The target, a bacterial transcriptional regulator: MPSQAVMKPTAVPTRRAVLDTLKCEGRAEVRALADAIGVSGVAVRQHLLALEAEGLVAAEDEARPKGRPVKLYRLTEAAARYFPDAHAELTVGLLGSMRQAFGEAGLNRLLSVRGREQADEYLTRMAGATDLRARLDSLAAIRTEEGYMAEIREAPGGGFLLIENHCPICRAAAACSGLCEAELQVFRRALGDRVRVERTDHILAGARRCAYRVTE

The starting minibinder: QPLSYEERFVALSRKAMRLLKEYKGKLSVYEIAEKLYEETKDTSGFTREQAKIMVAFLHHLMQ

Predicted structure:
Amino acid sequence: MPSQAVMKPTAVPTRRAVLDTLKCEGRAEVRALADAIGVSGVAVRQHLLALEAEGLVAAEDEARPKGRPVKLYRLTEAAARYFPDAHAELTVGLLGSMRQAFGEAGLNRLLSVRGREQADEYLTRMAGATDLRARLDSLAAIRTEEGYMAEIREAPGGGFLLIENHCPICRAAAACSGLCEAELQVFRRALGDRVRVERTDHILAGARRCAYRVTE
Amino acid sequence: QPLSYEERFVALSRKAMRLLKEYKGKLSVYEIAEKLYEETKDTSGFTREQAKIMVAFLHHLMQ
């Protein structure tokens, strides 16, 4: 069972909270944003208008079976500067250097060795978690510290979804698919042999973000 | 018995990661790479440049 810690609202500016919420939800209407952030719909709408004028969000209407169409907002590509892919150019260069020095096999071997070390570090940090949900919550917290904006949801049909709303190494992963495979193996090792982990959404295959289905 | 290429690669990689952790904030990445090479040059079979590239890459991955 997770800790019964007291929940407190974040102290982030509302403008930033709108950007973060849209990043996590993909698309959202004003009421959903207001509820998620804990401010008025008027305040949210004012920020959305400013962000739209800056080209950072876009709106579309979605028809409803009943009532008026609802206006849904989403981030544009221009908003990417608020969710950085840190050191991408240097990392891509180092991938090339690794291939030249050790070959593709050597690069993949190094990724495997590092992945095992990373999984062991995760296991140590997750050691206080006693059930699968608690272990996933701990893992998501670690991944969020590392920039992946991770969250856990219950999956339709059973199990959980591990969702990573941002990939801070996305350009490097486009240059080396072994990075994404190493990440999957890290999760498998960190969650253990009694848990199945399968990638269900892959940002490099066109999905909005990466997601993994986790089942016992 | 001599170690295989794979065994030497794994050993070098693990030592690189240990040095990066141990000397974080104490030595530069360049100094760590030189230390790795000097401590392993008689046994690893890898060049100074290979050690440098490996340490630089691992440093990035471990950020």
């Amino acid at each position: 069972m997770p800790s019964q810690a007291v929940m407190k609202p974040t102290a982030v500016p509302t403008r930033r909270a709108v950007l973060d919420t849209l990043k996590c939800e993909g698309r959202a209407e004003v009421r959903a944003l207001a509820d998620a952030i804990g401010v008025s719909g008027v305040a949210v709408r004012q920020h959305l208008l400013a962000l739209e004028a800056e080209g950072l969000v876009a709106a579309e209407d979605e028809a409803r079976p009943k009532g008026r169409p609802v206006k849904l907002y989403r981030l544009t590509e221009a908003a990417a500067r608020y969710f950085p892919d840190a050191h991408a150019e240097l990392t891509v260069g180092l991938l090339g250097s690794m291939r030249q020095a050790f070959g593709e096999a050597g690069l993949n071997r190094l990724l495997s060795v590092r992945g095992r070390e990373q999984a062991d570090e995760y296991l140590t940090r997750m050691a206080g978690a006693t059930d699968l949900r608690a272990r996933l919550d701990s893992l998501a917290a670690i991944r969020t510290e590392e920039g992946y904006m991770a969250e856990i949801r219950e999956a339709p049909g059973g199990g959980f979804l591990l969702i990573e709303n941002h990939c801070p190494i996305c350009r490097a992963a486009a240059a080396c698919s072994g990075l994404c495979e190493a990440e999957l193996q890290v999760f498998r090792r960190a969650l253990g042999d009694r848990v199945r982990v399968e990638r269900t959404d892959h940002i490099l295959a066109g999905a909005r973000r990466c997601a993994y289905r986790v089942t016992e | 018995q001599p170690l295989s290429y794979e065994e030497r690669f794994v050993a070098l990689s693990r030592k690189a990661m240990r040095l990066l952790k141990e000397y974080k904030g104490k030595l530069s990445v360049y100094e760590i790479a030189e230390k790795l090479y000097e401590e392993t040059k008689d046994t690893s079979g890898f060049t100074r440049e290979q050690a440098k590239i490996m340490v630089a890459f691992l440093h990035h991955l471990m950020q």

The site was mostly helical, with a hydrophobic stretch (target Leu94, Leu95, Met98, Phe102, Leu107, Leu110, Leu111) beside a charged one (Arg109, Arg114, Glu117, Glu121). The binder met it mainly through helices 1 and 3. All structures and binding effects here are a model's predictions, presumably reasonable but not measured. Each variant was built on and compared with the incumbent, the best design so far.

The first edit was Ser13 to Met in helix 1, where the serine grazed target Leu110 and Val113. Computed binding went down sharply, and no reliable pose emerged. There may be too little room between the helices for a long side chain.

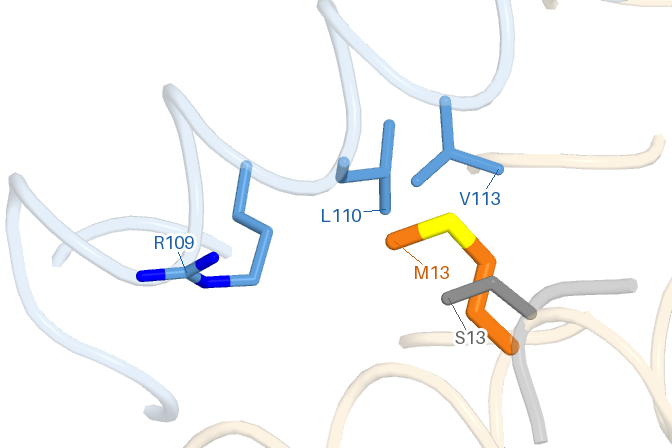
Ser13 to Met, with the old side chain gray, the new one orange, and target Arg109, Leu110 and Val113 blue. Each close-up shows one of several predicted models, with close polar atoms joined by dashes; the discussion ignores those that don't recur across predictions.

Tyr5, in helix 1 and only brushing target Phe102 and Arg109, was changed to Glu. Computed binding held level. The glutamate found no lasting contact, suggesting that the ring had contributed little.

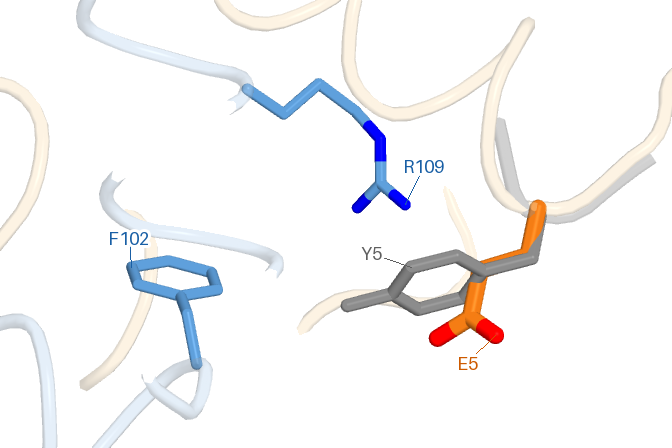
Tyr5 to Glu, with target Phe102 and Arg109.

Next came Phe9 to Tyr, at a helix 1 ring resting against target Phe102, Gly106, Arg109 and Leu110. Computed binding hardly moved. Tyrosine kept that packing and hydrogen-bonded to the Gly106 backbone, a gain perhaps offset by the cost of taking its hydroxyl out of water.

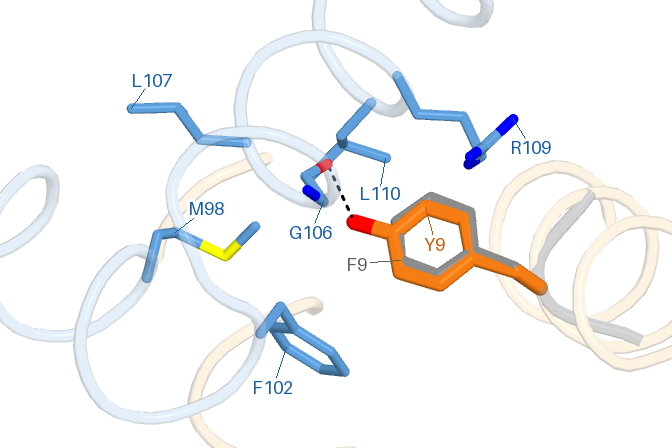
Phe9 to Tyr, with target Phe102, Gly106, Arg109 and Leu110.

Tyr5 to Ser was paired with Leu58 to Lys, replacing the lightly touching tyrosine and a helix 3 leucine that lay against target Leu110. Computed binding went down steeply, leaving no trustworthy pose. Since position 5 had tolerated Glu, suspicion falls on a lysine charge between hydrophobic Leu110 and positive Arg114, though the edit was not tested alone.

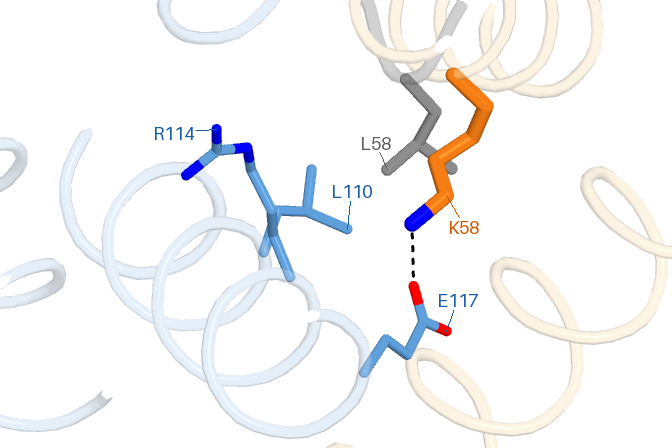
Leu58 to Lys, with target Leu110, Arg114 and Glu117.

Glu6 to Asp and Ile53 to Val each shortened a side chain. Glu6, in helix 1, had a salt bridge to target Arg109, while Ile53, in helix 3, packed against Ser97, Met98 and Ala101. Computed binding went up, and this variant became the incumbent. Val53 kept the same partners and Asp6 only skimmed Arg109, so the contacts explain neither the gain nor which edit supplied it.

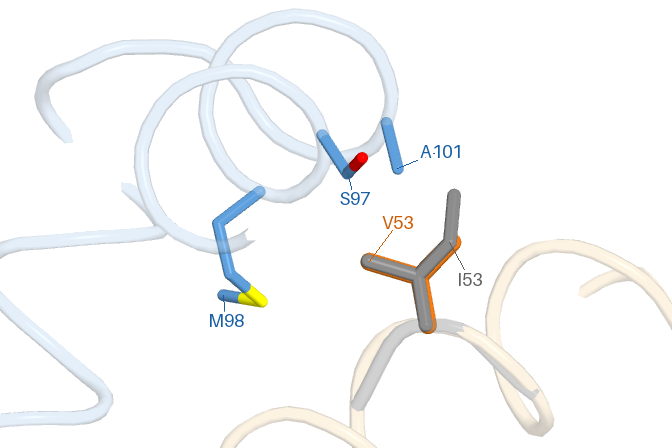
Ile53 to Val, with target Ser97, Met98 and Ala101.

His60 to Ser replaced a helix 3 ring that touched target His87, Leu90, Thr91 and Leu94 and hydrogen-bonded to Thr91. Computed binding went up, and the serine was carried forward. It touched only Thr91, keeping the hydrogen bond. Binder Val10 now met target Val113, Ala56 met Leu94 and Leu61 met Arg114, although some contacts lapsed, including Lys21's salt bridge to Glu117. The smaller residue probably let the binder settle differently.

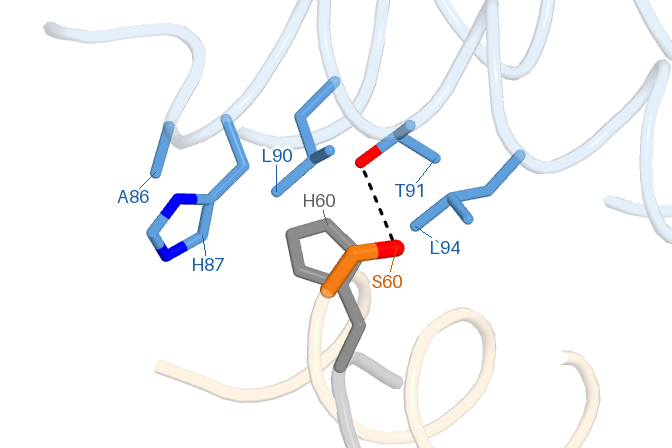
His60 to Ser, with target His87, Leu90, Thr91 and Leu94.

Val10, the helix 1 residue now against target Val113, was changed to Asp. The effect on computed binding was negligible. Aspartate still touched Val113 and added a salt bridge to Arg109, but exposed ion pairs often gain little over contact with water.

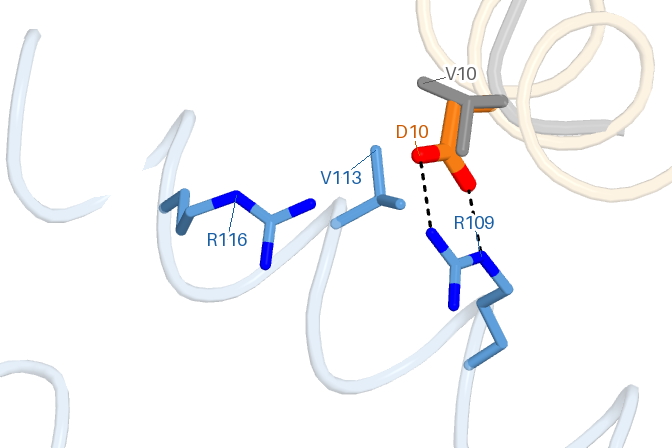
Val10 to Asp, with target Arg109 and Val113.

Met17 to Leu came with Met54 to Ile. Met17, in helix 1, lay along target Val113, Arg114 and Glu117, and Met54, in helix 3, covered Phe102 and Leu110. Computed binding stayed where it was. Both replacements kept their partners, as similar hydrophobic side chains might. Binder Leu58 reached Arg114, while Gln50 lost its hydrogen bond to the target's Ala101 backbone.

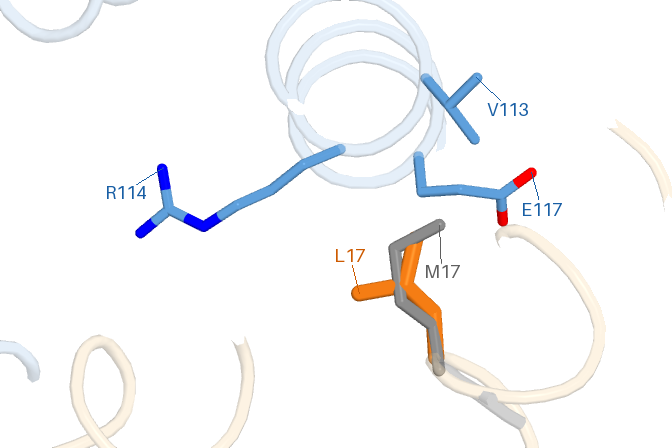
Met17 to Leu, with target Val113, Arg114 and Glu117.

Phe9 to Met and Gln63 to Asn altered the ring lying between target Phe102 and Leu110, and the terminal residue, which grazed Ala86 and His87. Computed binding went down. Met9 retained the ring's other partners but missed Leu110, while Asn63 hydrogen-bonded to the target's Glu146 backbone. A flexible chain may fill the ring's place poorly, though either edit could be responsible.

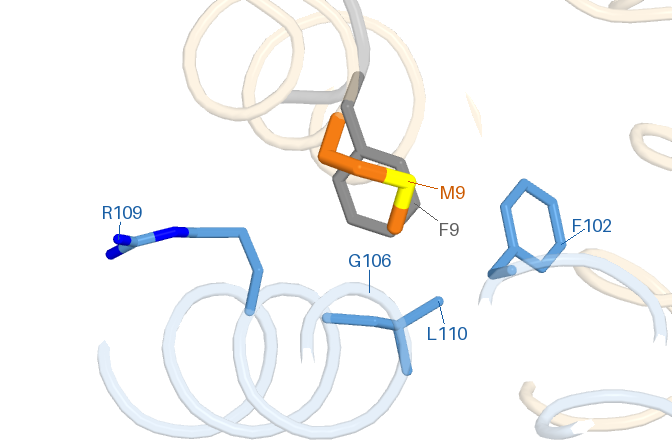
Phe9 to Met, with target Phe102, Gly106, Arg109 and Leu110.

In helix 3, Met54 to Ile, over target Phe102 and Leu110, was combined with Ala56 to Leu, against Leu94. No real change in computed binding followed. Both kept their partners, and Gln50's hydrogen bond again disappeared. The leucine found nothing new to touch, so its extra bulk may have faced mostly solvent.

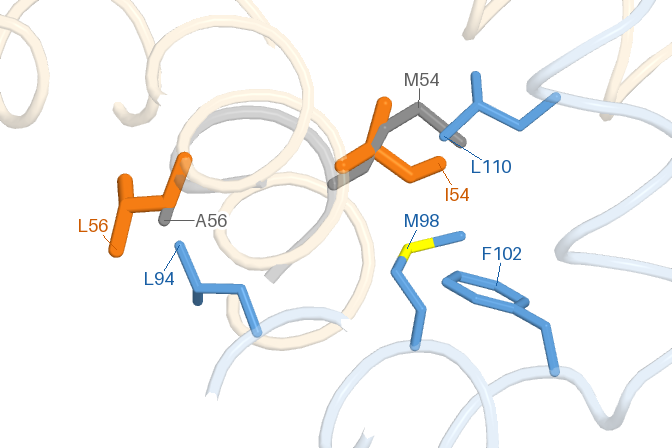
Met54 to Ile and Ala56 to Leu, with target Leu94, Phe102 and Leu110.

Asp6 to Arg accompanied Phe57 to Gln. In the incumbent, Asp6 formed a salt bridge with target Arg109, and Phe57, in helix 3, sat among Leu94, Leu95, Met98, Leu107, Leu110 and Leu111. Computed binding went down drastically, with no dependable pose. A polar amide in that greasy pocket is a likely cause, but an arginine facing Arg109 could also have hurt.

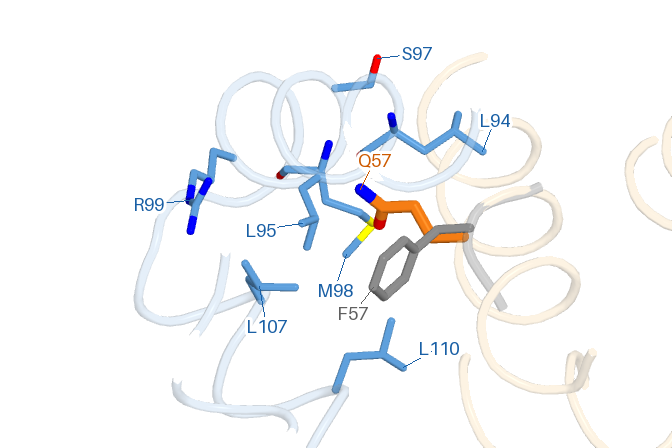
Phe57 to Gln, laid onto the earlier design's pose, with target Leu94, Leu95, Met98, Leu107 and Leu110.

Val53 to Ile restored the original residue where valine touched target Ser97 and Met98. Computed binding was essentially unchanged, as were those contacts. With Ser60 present, either branched side chain appeared to fit.

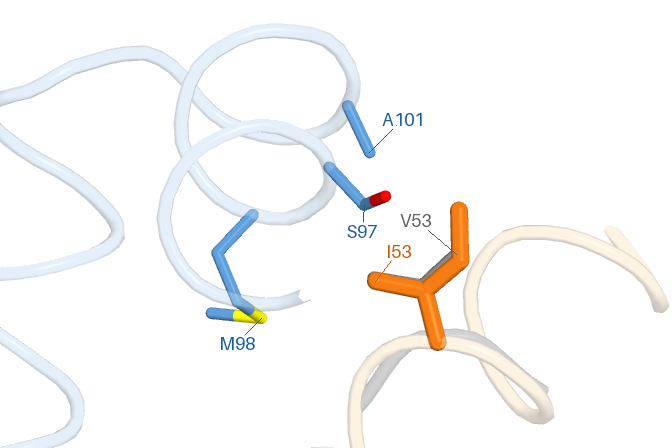
Val53 to Ile, with target Ser97, Met98 and Ala101.

Met54 to Ile was then made alone, over target Phe102 and Leu110. It left computed binding about the same. Isoleucine covered both residues. Binder Leu58 gained contact with Arg114 and Gln50 lost its hydrogen bond, small shifts that may have balanced out.

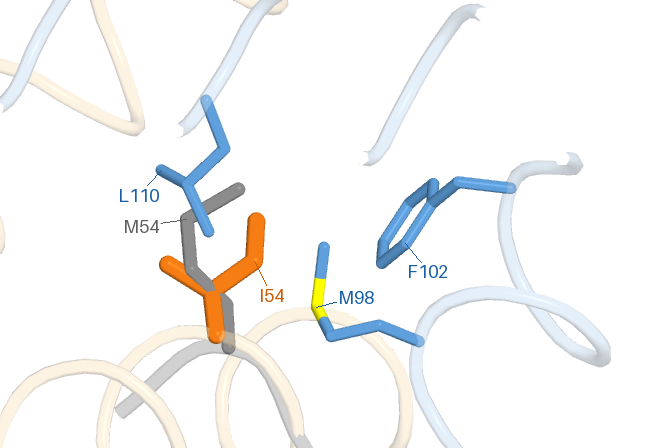
Met54 to Ile, with target Phe102 and Leu110.

Phe9 to His was joined by Val53 to Ile, changing the ring on target Phe102, Gly106, Arg109 and Leu110 and the valine on Ser97 and Met98. Computed binding went down, although both positions kept their partners. Ile53 alone had been neutral, which points to the histidine. Its smaller, more polar ring presumably suited this patch less well than Phe or Tyr.

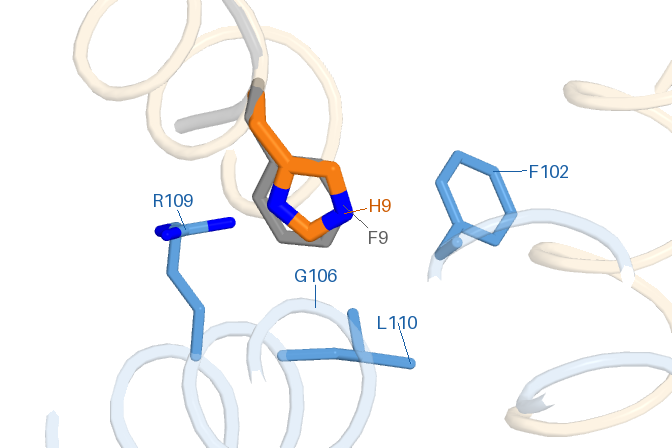
Phe9 to His, with target Phe102, Gly106, Arg109 and Leu110.

Met17 to Leu was tried by itself, beside target Val113, Arg114 and Glu117. Computed binding remained steady. Leucine touched the same residues, probably because either side chain can lie against the valine and the carbon stems of its charged neighbors.

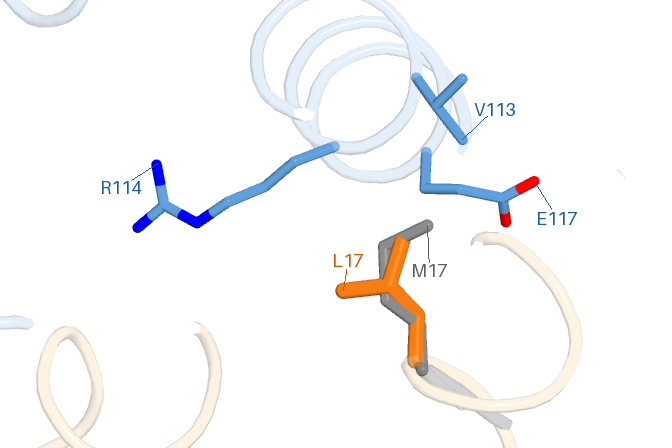
Met17 to Leu, with target Val113, Arg114 and Glu117.

Phe46 to Leu and Leu58 to Met changed a loop residue on target Phe102 and the helix 3 residue on Leu110. Computed binding went down by a wide margin. Both contacts survived and Met58 also reached Arg114, but binder Met54 lost Leu110, Leu61 lost Leu179, and Arg14 lost its salt bridge to Glu117, which paired with Lys21 instead. The edits may have disturbed the seating of the helices, and their shares cannot be separated.

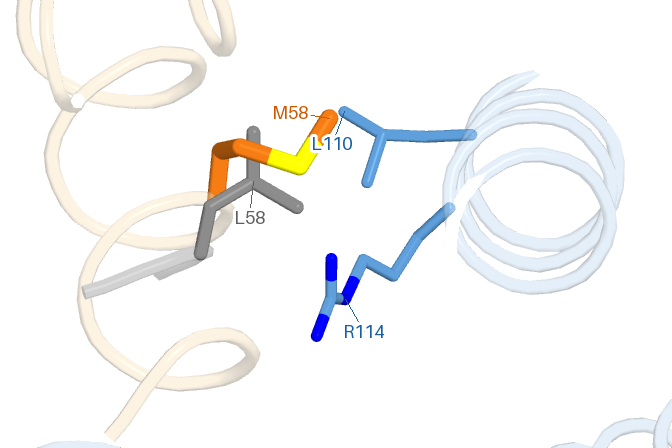
Leu58 to Met, with target Leu110 and Arg114.

Arg14 to Ala was made with Met62 to Arg. Arg14, in helix 1, had the salt bridge to target Glu117, whereas Met62, in the tail, had no stable contact. Computed binding went down. Ala14 merely brushed Val113 and Glu117, and Arg62 grazed Ala86. The lost ion pair is a plausible cause, though the new charge in the tail may have contributed.

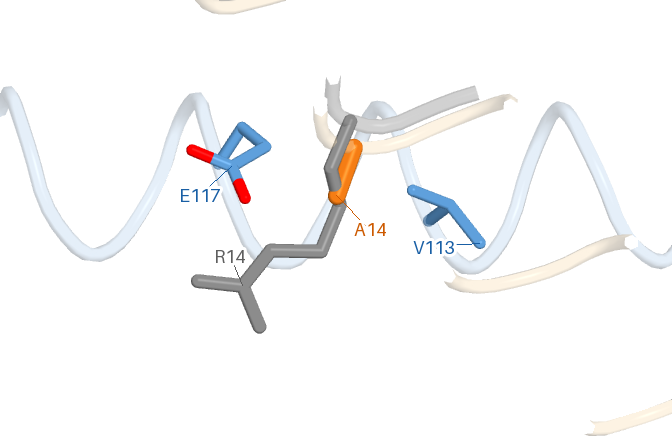
Arg14 to Ala, with target Val113 and Glu117.

The best design overall carried Glu6 to Asp, Ile53 to Val and His60 to Ser. Its computed binding was far above the start's, and its interface was predicted with confidence.

Its sequence: QPLSYDERFVALSRKAMRLLKEYKGKLSVYEIAEKLYEETKDTSGFTREQAKVMVAFLHSLMQ

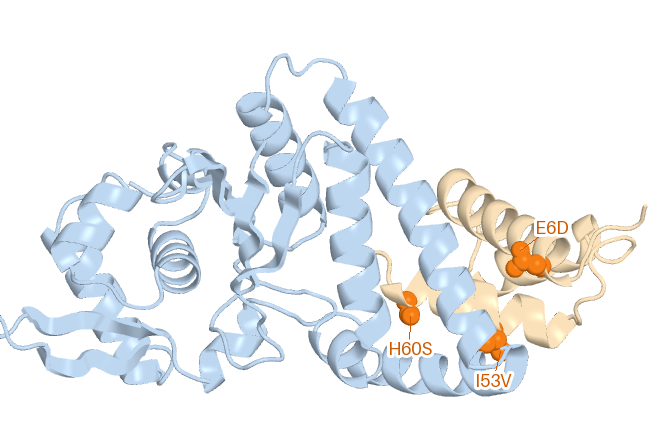
The final complex, with the target pale blue, the binder pale orange, and side chains that differ from the start as orange spheres.

For this target, the predictions favor a hydrophobic center: binder Phe57 in the leucine-rich pocket around target Met98, Phe or Tyr at position 9 over Gly106, and Phe46 and Leu58 against Phe102 and Leu110. Support for keeping residues 46, 57 and 58 comes from contacts and paired edits only. Position 17 accepted Met or Leu, 53 Val or Ile, and 54 Met or Ile. Small residues were preferred at 13, facing target Val113, and at 60, where serine hydrogen-bonded to Thr91.

Around that center, the favored design matched charges, with binder Asp6, Arg14 and Lys21 opposite target Arg109, Glu117 and Glu121, though an added salt bridge brought no predicted gain. The predictions argue against bulk at 13 and 60 and histidine at 9, and more tentatively against methionine at 9, polar or charged groups at 57 and 58, and loss of the charge pairing at 6 and 14.